# A nanobody against an acidic face of a CRM domain

The surface covered by this nanobody lay across two parts of its target, a CRM domain-containing protein from the FCB group of bacteria. One was a helix mixing acidic and nonpolar side chains, the other an acidic, proline-containing loop near the C-terminus.

Target sequence: MSDLTSKQRAHLRGLAHPLKPTVHIGKEGVTDAAVDNLLETLAGSELVKVRVLEAAPQSAKATAHALAAKVADAVVIQVMGRNVTLYRPDPDEPEIRLPR

Starting nanobody: QVQLVESGGGSVQAGGSLRLSCAASGTRYPFRVMGWFRQAPGKEREGVAALRTKRGTTYYADSVKGRFTVSLDNAKNTVYLQMNSLKPEDTALYYCAATFDTLRNELEPSEYRYWGQGTQVTVSA

Folding the sequences together gives this model.
């Protein structure tokens, strides 16, 4: 379980602001294929923005929680409209430095 | 559609060597961990060796330490298992496995998401 402070979450939201969504959740929702795609994307970046398309069967908030439940150590940083930001630090070689 | 394809299995006499290869495809990103597992007839699948791809840290089952070496060729997206001083007890179907997940135990089969179909290694006395 990740225990991020308010300051750390604000820092992560700032870093996430310019990101483009690289994972999309559509009409089939949170499938195993979607989770695999998210895992692949998180292998390349500690922050990932997910777009929950209008056709998706669940809200952006529900989708965010479903994704985080299926990906070890992933934390929902923000749900804004249909965009969900997920953070998963690399435990060995973190790229993002969190403020204290 | 991650695919892992093992090769390099075969028959060898005790004391011999083999090198297994596992070519990975179907992903744009490096796996977090890649590993080798084996299953002998009538036994459960067990961890043999694993490698964390980013730091290069290696893990080995006690039964193979000093005899087996796991390595990675990032340019070919291929993990290898060099098996030296082979014993009849090493006879098994050897599987390559990989994951993007964080792991608690790199030699635990249930923690890996992607698997190859296996390559047979047979070591005769």
């Amino acid at each position: 379980m990740s225990d991020l402070t308010s300051k750390q979450r604000a820092h992560l939201r700032g870093l996430a602001h310019p990101l483009k969504p690289t994972v999309h959740i559509g009409k089939e929702g949170v499938t195993d294929a979607a989770v695999d795609n998210l895992l692949e994307t998180l292998a390349g970046s500690e922050l990932v923005k997910v777009r929950v398309l209008e056709a998706a069967p669940q809200s952006a908030k529900a989708t965010a929680h479903a994704l985080a439940a299926k990906v070890a150590d992933a934390v929902v940083i923000q749900v804004m409209g249909r965009n969900v930001t997920l953070y998963r630090p690399d435990p060995d070689e973190p790229e993002i430095r969190l403020p204290r | 559609q991650v695919q892992l394809v093992e090769s390099g299995g075969g028959s060898v006499q005790a004391g011999g060597s083999l090198r297994l290869s596992c070519a990975a495809s179907g992903t744009r990103y490096p796996f977090r961990v890649m590993g080798w597992f084996r299953q002998a007839p009538g036994k459960e699948r067990e961890g043999v060796a694993a490698l964390r791809t980013k730091r290069g840290t290696t893990y080995y089952a006690d039964s193979v330490k000093g005899r087996f070496t796991v390595s990675l060729d990032n340019a070919k997206n291929t993990v290898y298992l060099q098996m030296n001083s082979l014993k009849p007890e090493d006879t098994a179907l050897y599987y390559c496995a990989a994951t993007f997940d964080t792991l608690r135990n790199e030699l635990e089969p249930s923690e890996y998401r992607y698997w190859g179909q296996g390559t047979q290694v047979t070591v005769s006395a």

Nothing was measured: all structures and outcomes here came from computational prediction. Residues are numbered sequentially along each chain, not by an antibody scheme. Every replacement was made in the nanobody, and each variant was built on and compared with the current lead, initially the starting design.

## 1. Positions 55 and 113

Changing arginine 55 to tyrosine and arginine 113 to tryptophan was predicted to be deleterious. In CDR2, Arg55 had hydrogen-bonded to the backbone of target Asp92, while Arg113 in CDR3 had formed a salt bridge with target Asp36. The variant could not be placed reliably, perhaps because it lost positive charge facing an acidic surface.

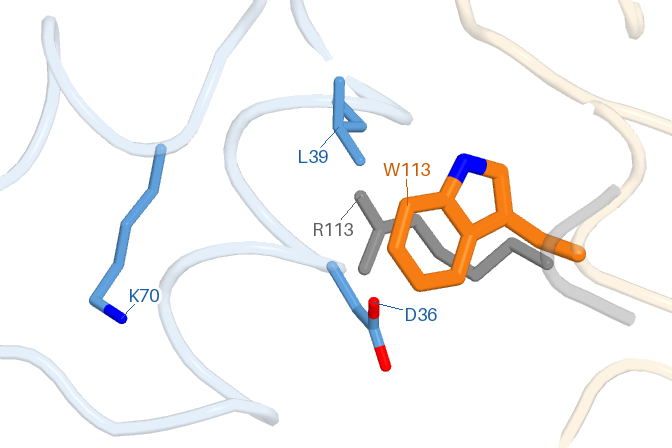
Arginine 113 to tryptophan near target Asp36, Leu39 and Lys70, with the old side chain gray, the new one orange and target residues blue. Throughout, dashed lines are the polar contacts of just the one model drawn; a bond that most other predictions lack is treated as absent in the text.

## 2. Position 55

With arginine 55 to histidine alone, computed binding went down. Arginine had lain along target Asp92 and Glu93, and the shorter, mostly neutral histidine gave no dependable complex.

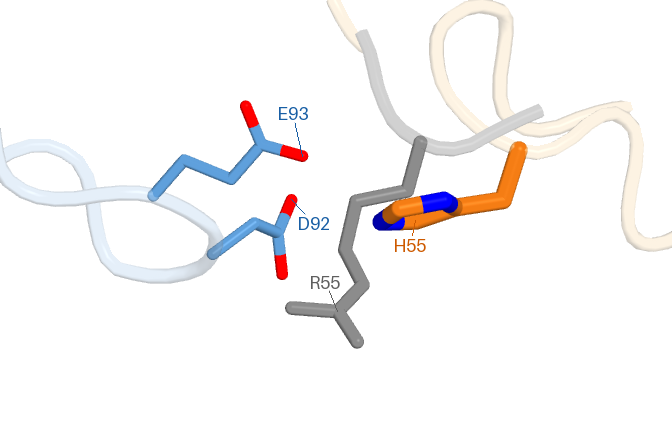
Arginine 55 to histidine beside target Asp92 and Glu93.

## 3. Positions 32, 100 and 113

Arginine 32 to asparagine, phenylalanine 100 to glutamine and arginine 113 to tryptophan were together expected to reduce affinity. They removed salt bridges to target Asp90 and Asp36, plus a CDR3 ring resting on the helix. The binding mode became uncertain, and no single replacement could be blamed.

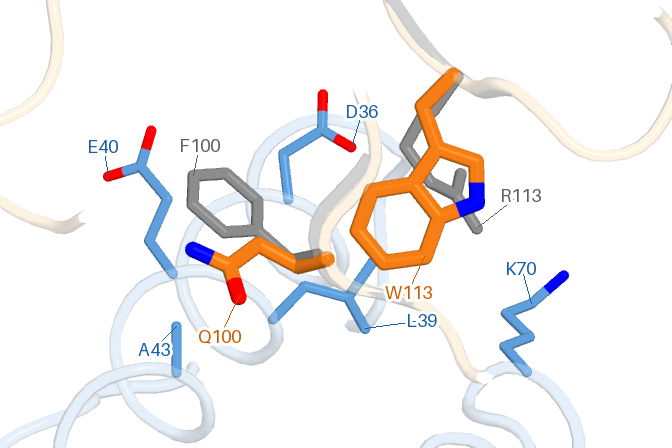
Phenylalanine 100 to glutamine and arginine 113 to tryptophan, overlaid on the earlier pose near target Asp36, Leu39, Glu40 and Ala43.

## 4. Positions 55 and 102

Pairing arginine 55 to histidine with threonine 102 to isoleucine was predicted to be beneficial. His55 hydrogen-bonded to target Glu93. In CDR3, position 102 gave up its hydrogen bond to target Asp73 but now lay against Arg88 as well as Pro91. Elsewhere, binder Arg28 engaged target Glu40 and Thr41, and Arg113 lost its salt bridge.

Since histidine alone had fared worse, the comparison pointed to isoleucine, probably through better nonpolar packing. This variant became the current lead.

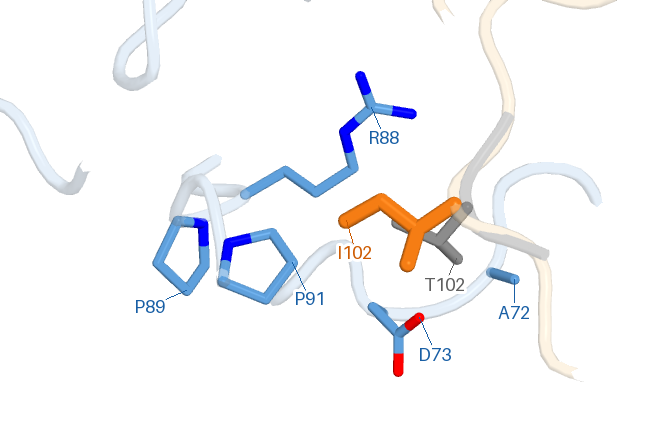
Threonine 102 to isoleucine among target Asp73, Arg88 and Pro91.

## 5. Position 33

Valine 33 to threonine made the nanobody more likely to bind, by the model. Neither side chain at this CDR1 position consistently touched the target, so any effect was presumably indirect. Binder Arg28 gained a hydrogen bond to the backbone of target Asn37, while binder Tyr114 let go of target Asp36. Thr33 was carried forward.

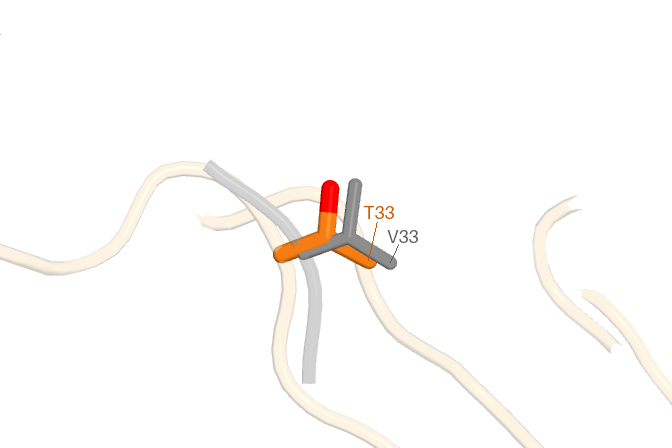
Valine 33 to threonine, with no target residue close enough to draw.

## 6. Positions 52, 100 and 102

Computed binding rose sharply with arginine 52 to alanine, phenylalanine 100 to tryptophan and isoleucine 102 to phenylalanine. Ala52 surrendered a CDR2 salt bridge with target Asp92. Trp100 kept the contacts with target Leu39, Glu40 and Ala43 and the backbone hydrogen bond to Arg88. Phe102 spread beyond target Arg88 and Pro91 to Asp73, Pro89 and Asp90, and Tyr114 regained Asp36.

Broad rings suit prolines and the aliphatic stems of charged residues, a plausible source of the gain, though this variant could not divide the credit. All three replacements entered the current lead.

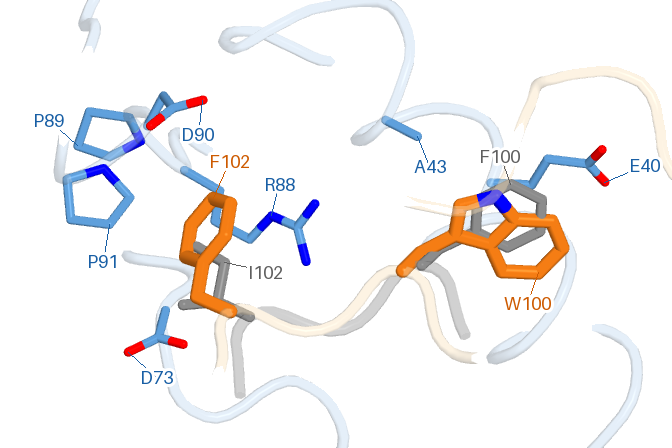
Phenylalanine 100 to tryptophan and isoleucine 102 to phenylalanine against target Glu40, Ala43, Asp73 and Arg88 through Pro91.

## 7. Position 102

Phenylalanine 102 to asparagine was expected to reduce affinity greatly. The small amide reached only target Arg88 and Pro91, and a salt bridge between binder Lys54 and target Asp90 did not compensate. The ring's wide coverage of the loop appeared to matter.

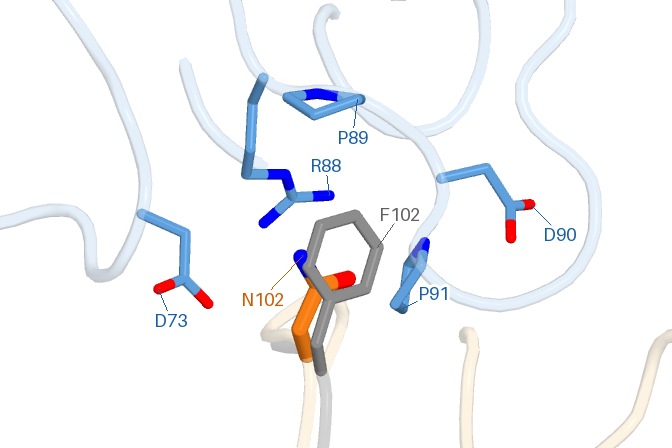
Phenylalanine 102 to asparagine beside target Asp73 and Arg88 through Pro91.

## 8. Positions 29 and 101

Tyrosine 29 to asparagine with aspartate 101 to glutamine lowered computed binding. In CDR1, Asn29 added a hydrogen bond to the backbone of target Glu40 but lost tyrosine's contact with Gly44. Gln101 in CDR3 met target Leu39 and hydrogen-bonded to Arg88, both only grazed by aspartate. Binder Arg113 swapped the backbone of target Lys70 for Asp36. The new polar contacts apparently did not repay the losses.

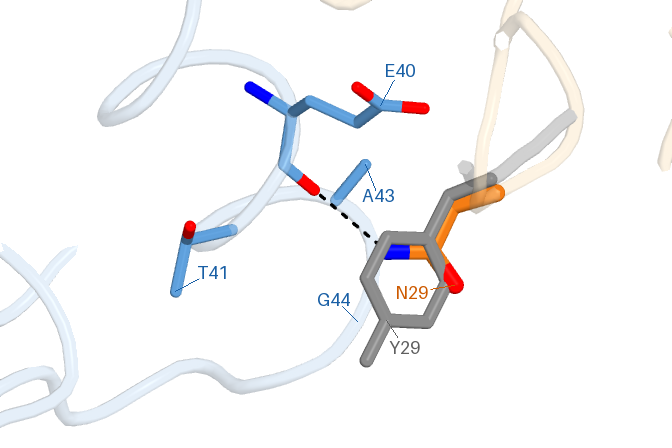
Tyrosine 29 to asparagine near target Glu40, Thr41, Ala43 and Gly44.

## 9. Position 29

Tyrosine 29 to phenylalanine was predicted to be deleterious. The ring still met target Glu40 and Gly44, and the backbone hydrogen bond to Glu40 survived. The contacts did not explain why the hydroxyl mattered.

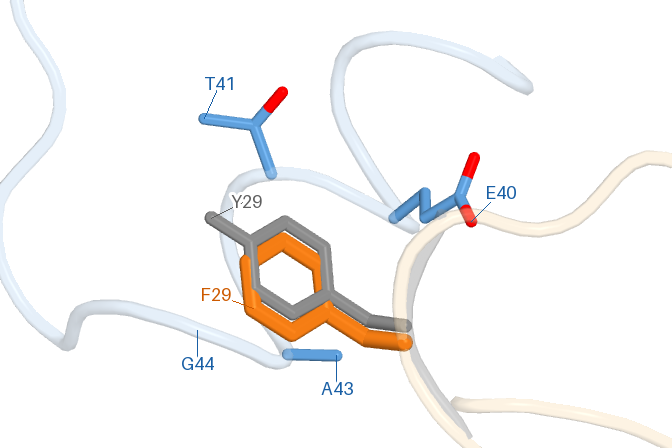
Tyrosine 29 to phenylalanine beside target Glu40 and Gly44.

## 10. Positions 29 and 55

After tyrosine 29 to arginine and histidine 55 to tyrosine, the nanobody was far less likely to bind, by the model. Tyr29 had rested on the target helix and His55 had hydrogen-bonded to target Glu93. With both altered, no trustworthy arrangement emerged, despite the added positive charge.

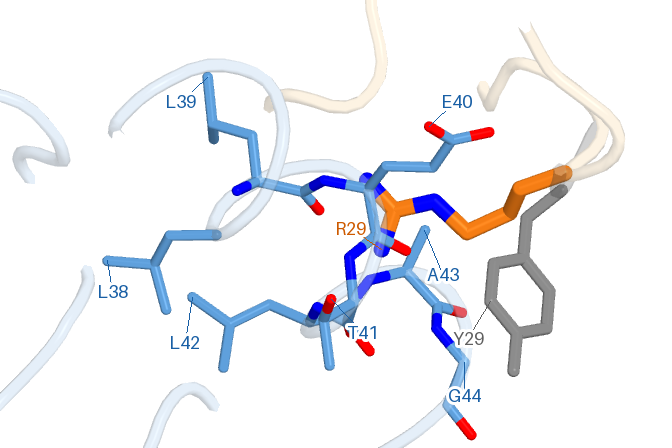
Tyrosine 29 to arginine, overlaid on the earlier pose along target Leu38 through Gly44.

## 11. Position 113

Arginine 113 to lysine sent computed binding steeply down. Arginine had lain against target Leu39 and hydrogen-bonded to the backbone of Lys70. Lysine lost both and paired with target Asp36, while binder Asp101 formed a salt bridge with target Arg88. With charge unchanged, arginine's reach and flat guanidinium group seemed to be what counted.

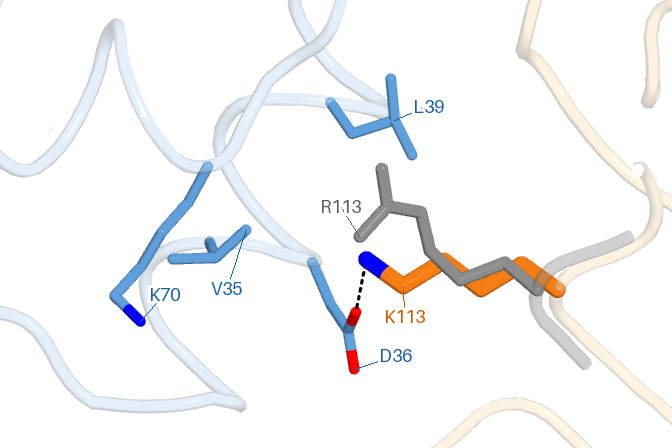
Arginine 113 to lysine among target Asp36, Leu39 and Lys70.

## 12. Positions 32, 101 and 114

The combination of arginine 32 to tyrosine, aspartate 101 to threonine and tyrosine 114 to valine was predicted to be strongly deleterious. Tyr32 exchanged CDR1 salt bridges with target Asp90 and Asp92 for contact with Ala43. Thr101 remained marginal, and Val114 in CDR3 lost target Asp36. Binder His55 and Phe102 also shed contacts, so the damage seemed widespread, despite new salt bridges from Lys54 and Arg113.

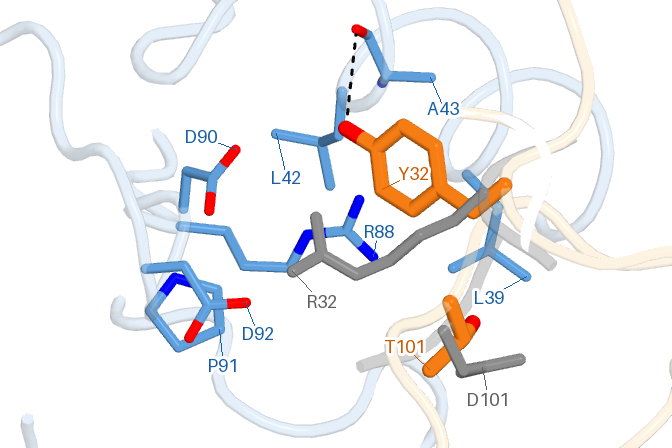
Arginine 32 to tyrosine and aspartate 101 to threonine near target Leu39, Ala43, Arg88, Asp90 and Asp92.

## 13. Positions 100 and 102

Tryptophan 100 to phenylalanine with phenylalanine 102 to threonine was expected to weaken affinity severely. Restoring these starting residues shrank the side chains covering both helix and loop, and the model found no convincing complex. The starting design had tolerated them, but in a background that still included Arg52 and Arg55.

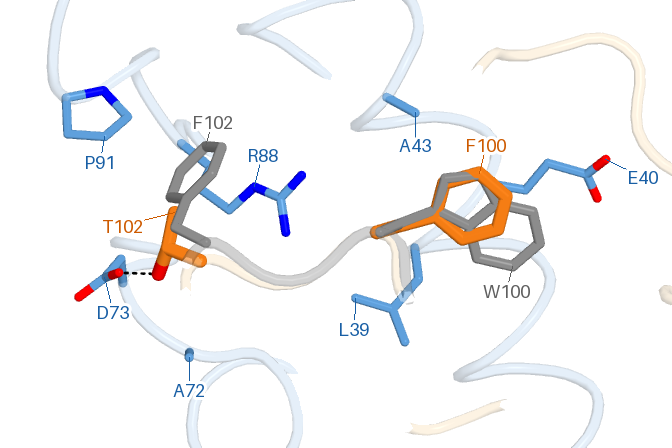
Tryptophan 100 to phenylalanine and phenylalanine 102 to threonine near target Leu39, Glu40, Asp73, Arg88 and Pro91.

## 14. Positions 28, 102 and 113

Computed binding fell heavily with arginine 28 to glutamate, phenylalanine 102 to methionine and arginine 113 to lysine. Arg28 in CDR1 had formed a salt bridge with target Glu40, which glutamate would probably repel. The complex was too uncertain to interpret, and Lys113 had already been costly alone.

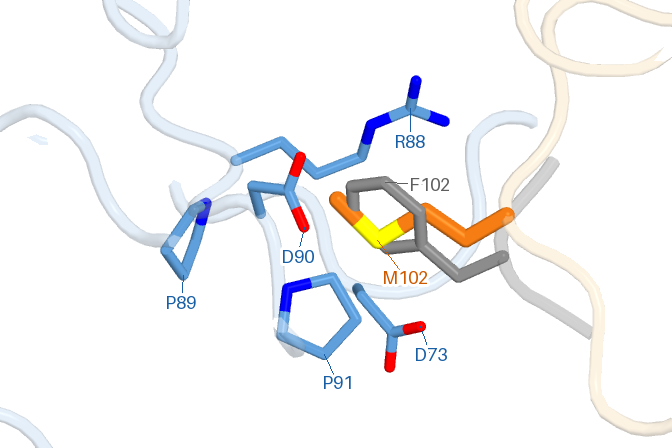
Phenylalanine 102 to methionine beside target Asp73 and Arg88 through Pro91.

## 15. Position 27

Threonine 27 to isoleucine was predicted to be neutral. Both side chains only brushed target Glu40, suggesting that this CDR1 position lay at the rim of the interface. The current lead kept threonine.

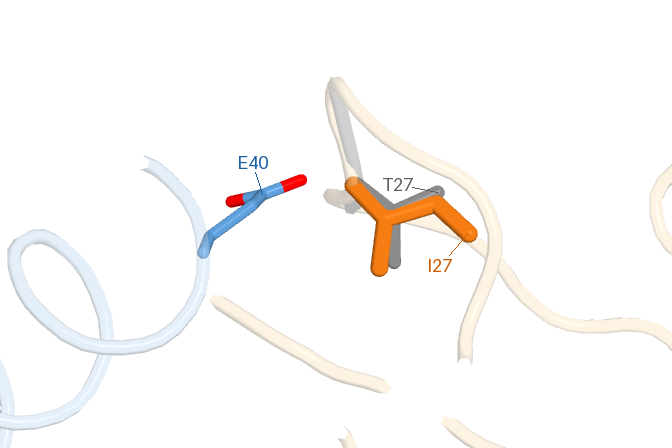
Threonine 27 to isoleucine near target Glu40.

## 16. Positions 29, 102 and 113

Tyrosine 29 to leucine, phenylalanine 102 to asparagine and arginine 113 to lysine made binding much less likely, by the model. Leu29 lost target Gly44. Asn102 covered less of the loop despite a hydrogen bond to the backbone of target Pro89, and Lys113 again traded Lys70 for Asp36. The last two had each been unfavorable alone, leaving leucine's share unknown.

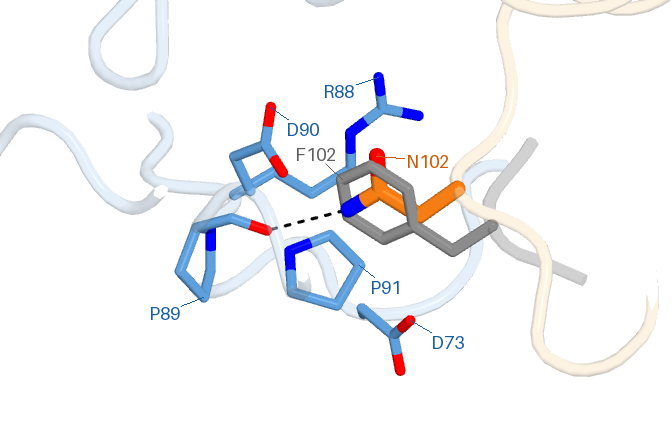
Phenylalanine 102 to asparagine against target Asp73 and Arg88 through Pro91.

## 17. Positions 28 and 102

Arginine 28 to serine plus phenylalanine 102 to valine was expected to reduce affinity markedly. Serine lost arginine's network with target Asn37, Glu40 and Thr41, although binder Thr27 gained a hydrogen bond to Glu40. Valine, like asparagine, reached only target Arg88 and Pro91. Both side chains were probably too short.

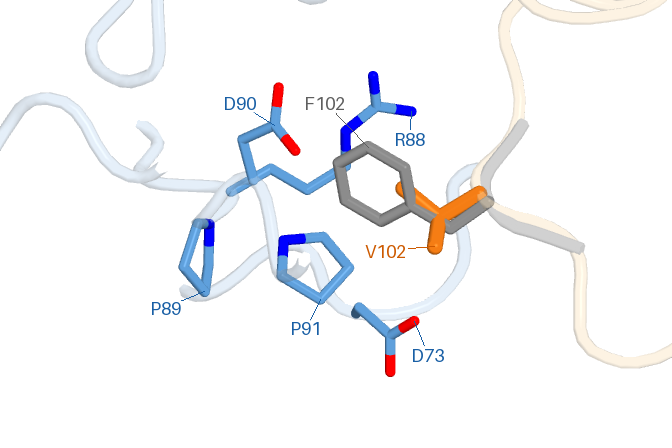
Phenylalanine 102 to valine near target Asp73 and Arg88 through Pro91.

## 18. Positions 29, 32 and 113

Tyrosine 29 to glycine, arginine 32 to glycine and arginine 113 to tyrosine were predicted to be highly deleterious. They removed side chains that had held target Gly44, Asp90, Asp92 and Lys70, and the glycines may also have loosened CDR1. The nanobody's position was left unresolved.

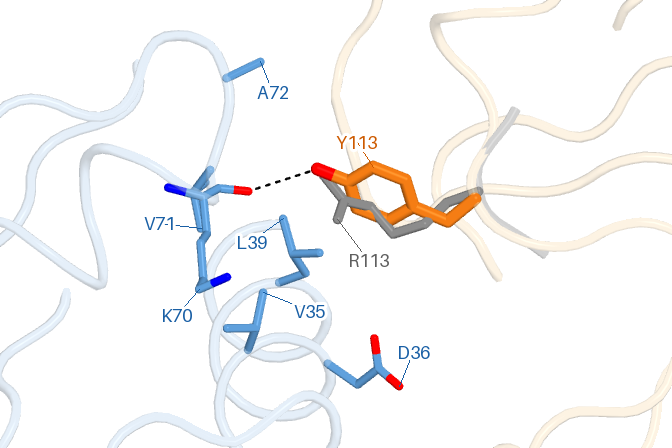
Arginine 113 to tyrosine near target Asp36, Leu39 and Lys70.

## 19. Position 100

With tryptophan 100 to phenylalanine alone, computed binding dropped substantially. The smaller ring kept target Glu40 and Ala43 but lost Leu39 and the backbone hydrogen bond to Arg88. Binder Tyr29 also lost its backbone bond to Glu40. Phenylalanine had reached Leu39 and Arg88 in earlier designs, so the larger indole apparently helped seat CDR3 in this particular background.

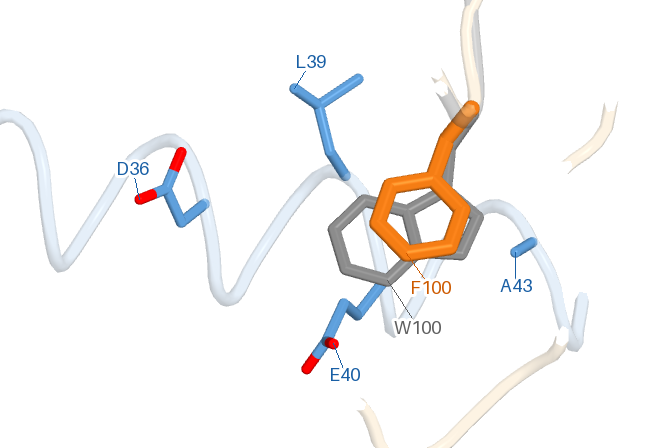
Tryptophan 100 to phenylalanine against target Leu39, Glu40 and Ala43.

## The resulting design

Variant 6 was the best overall, with a confidently modelled interface and far better predicted binding than the start. It carried Thr33, Ala52, His55, Trp100 and Phe102.

Final nanobody: QVQLVESGGGSVQAGGSLRLSCAASGTRYPFRTMGWFRQAPGKEREGVAALATKHGTTYYADSVKGRFTVSLDNAKNTVYLQMNSLKPEDTALYYCAATWDFLRNELEPSEYRYWGQGTQVTVSA

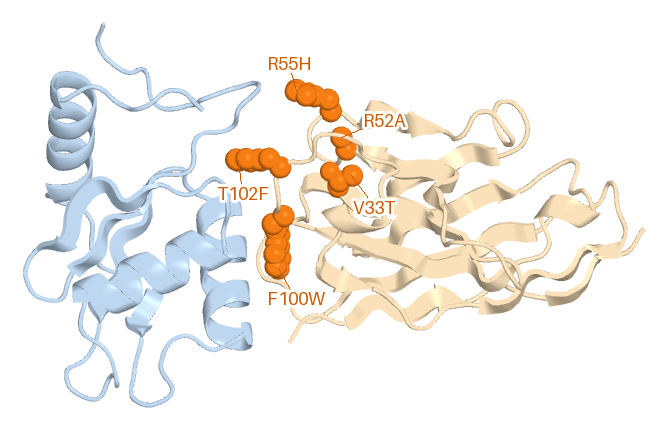
The whole final complex, with the target pale blue, the nanobody pale orange and side chains that differ from the start as orange spheres.

## What this target wants from a binder

The predictions favored two large aromatics in CDR3: tryptophan at 100 over target Leu39, Glu40 and Ala43, and phenylalanine at 102 across Asp73 and Arg88 through Pro91. They also favored arginine at 113, reaching target Leu39 and the Lys70 backbone, and tyrosine at 29 against Glu40 and Gly44. Single replacements supported each choice.

Polar contacts surrounded this core: binder Arg28 with target Asn37, Glu40 and Thr41, Arg32 with Asp90 and Asp92, Lys54 and His55 with Glu93, and Tyr114 with Asp36. Their individual value was less certain, and His55 was favorable only in combination. Threonine at 33 helped without steady contact, while position 27 tolerated isoleucine.

The predictions argued against shrinking the aromatics at 100 and 102, and against assuming that lysine can stand in for Arg113 or phenylalanine for Tyr29. Nor did they reward salt bridges for their own sake: several poorer variants gained them while losing close packing.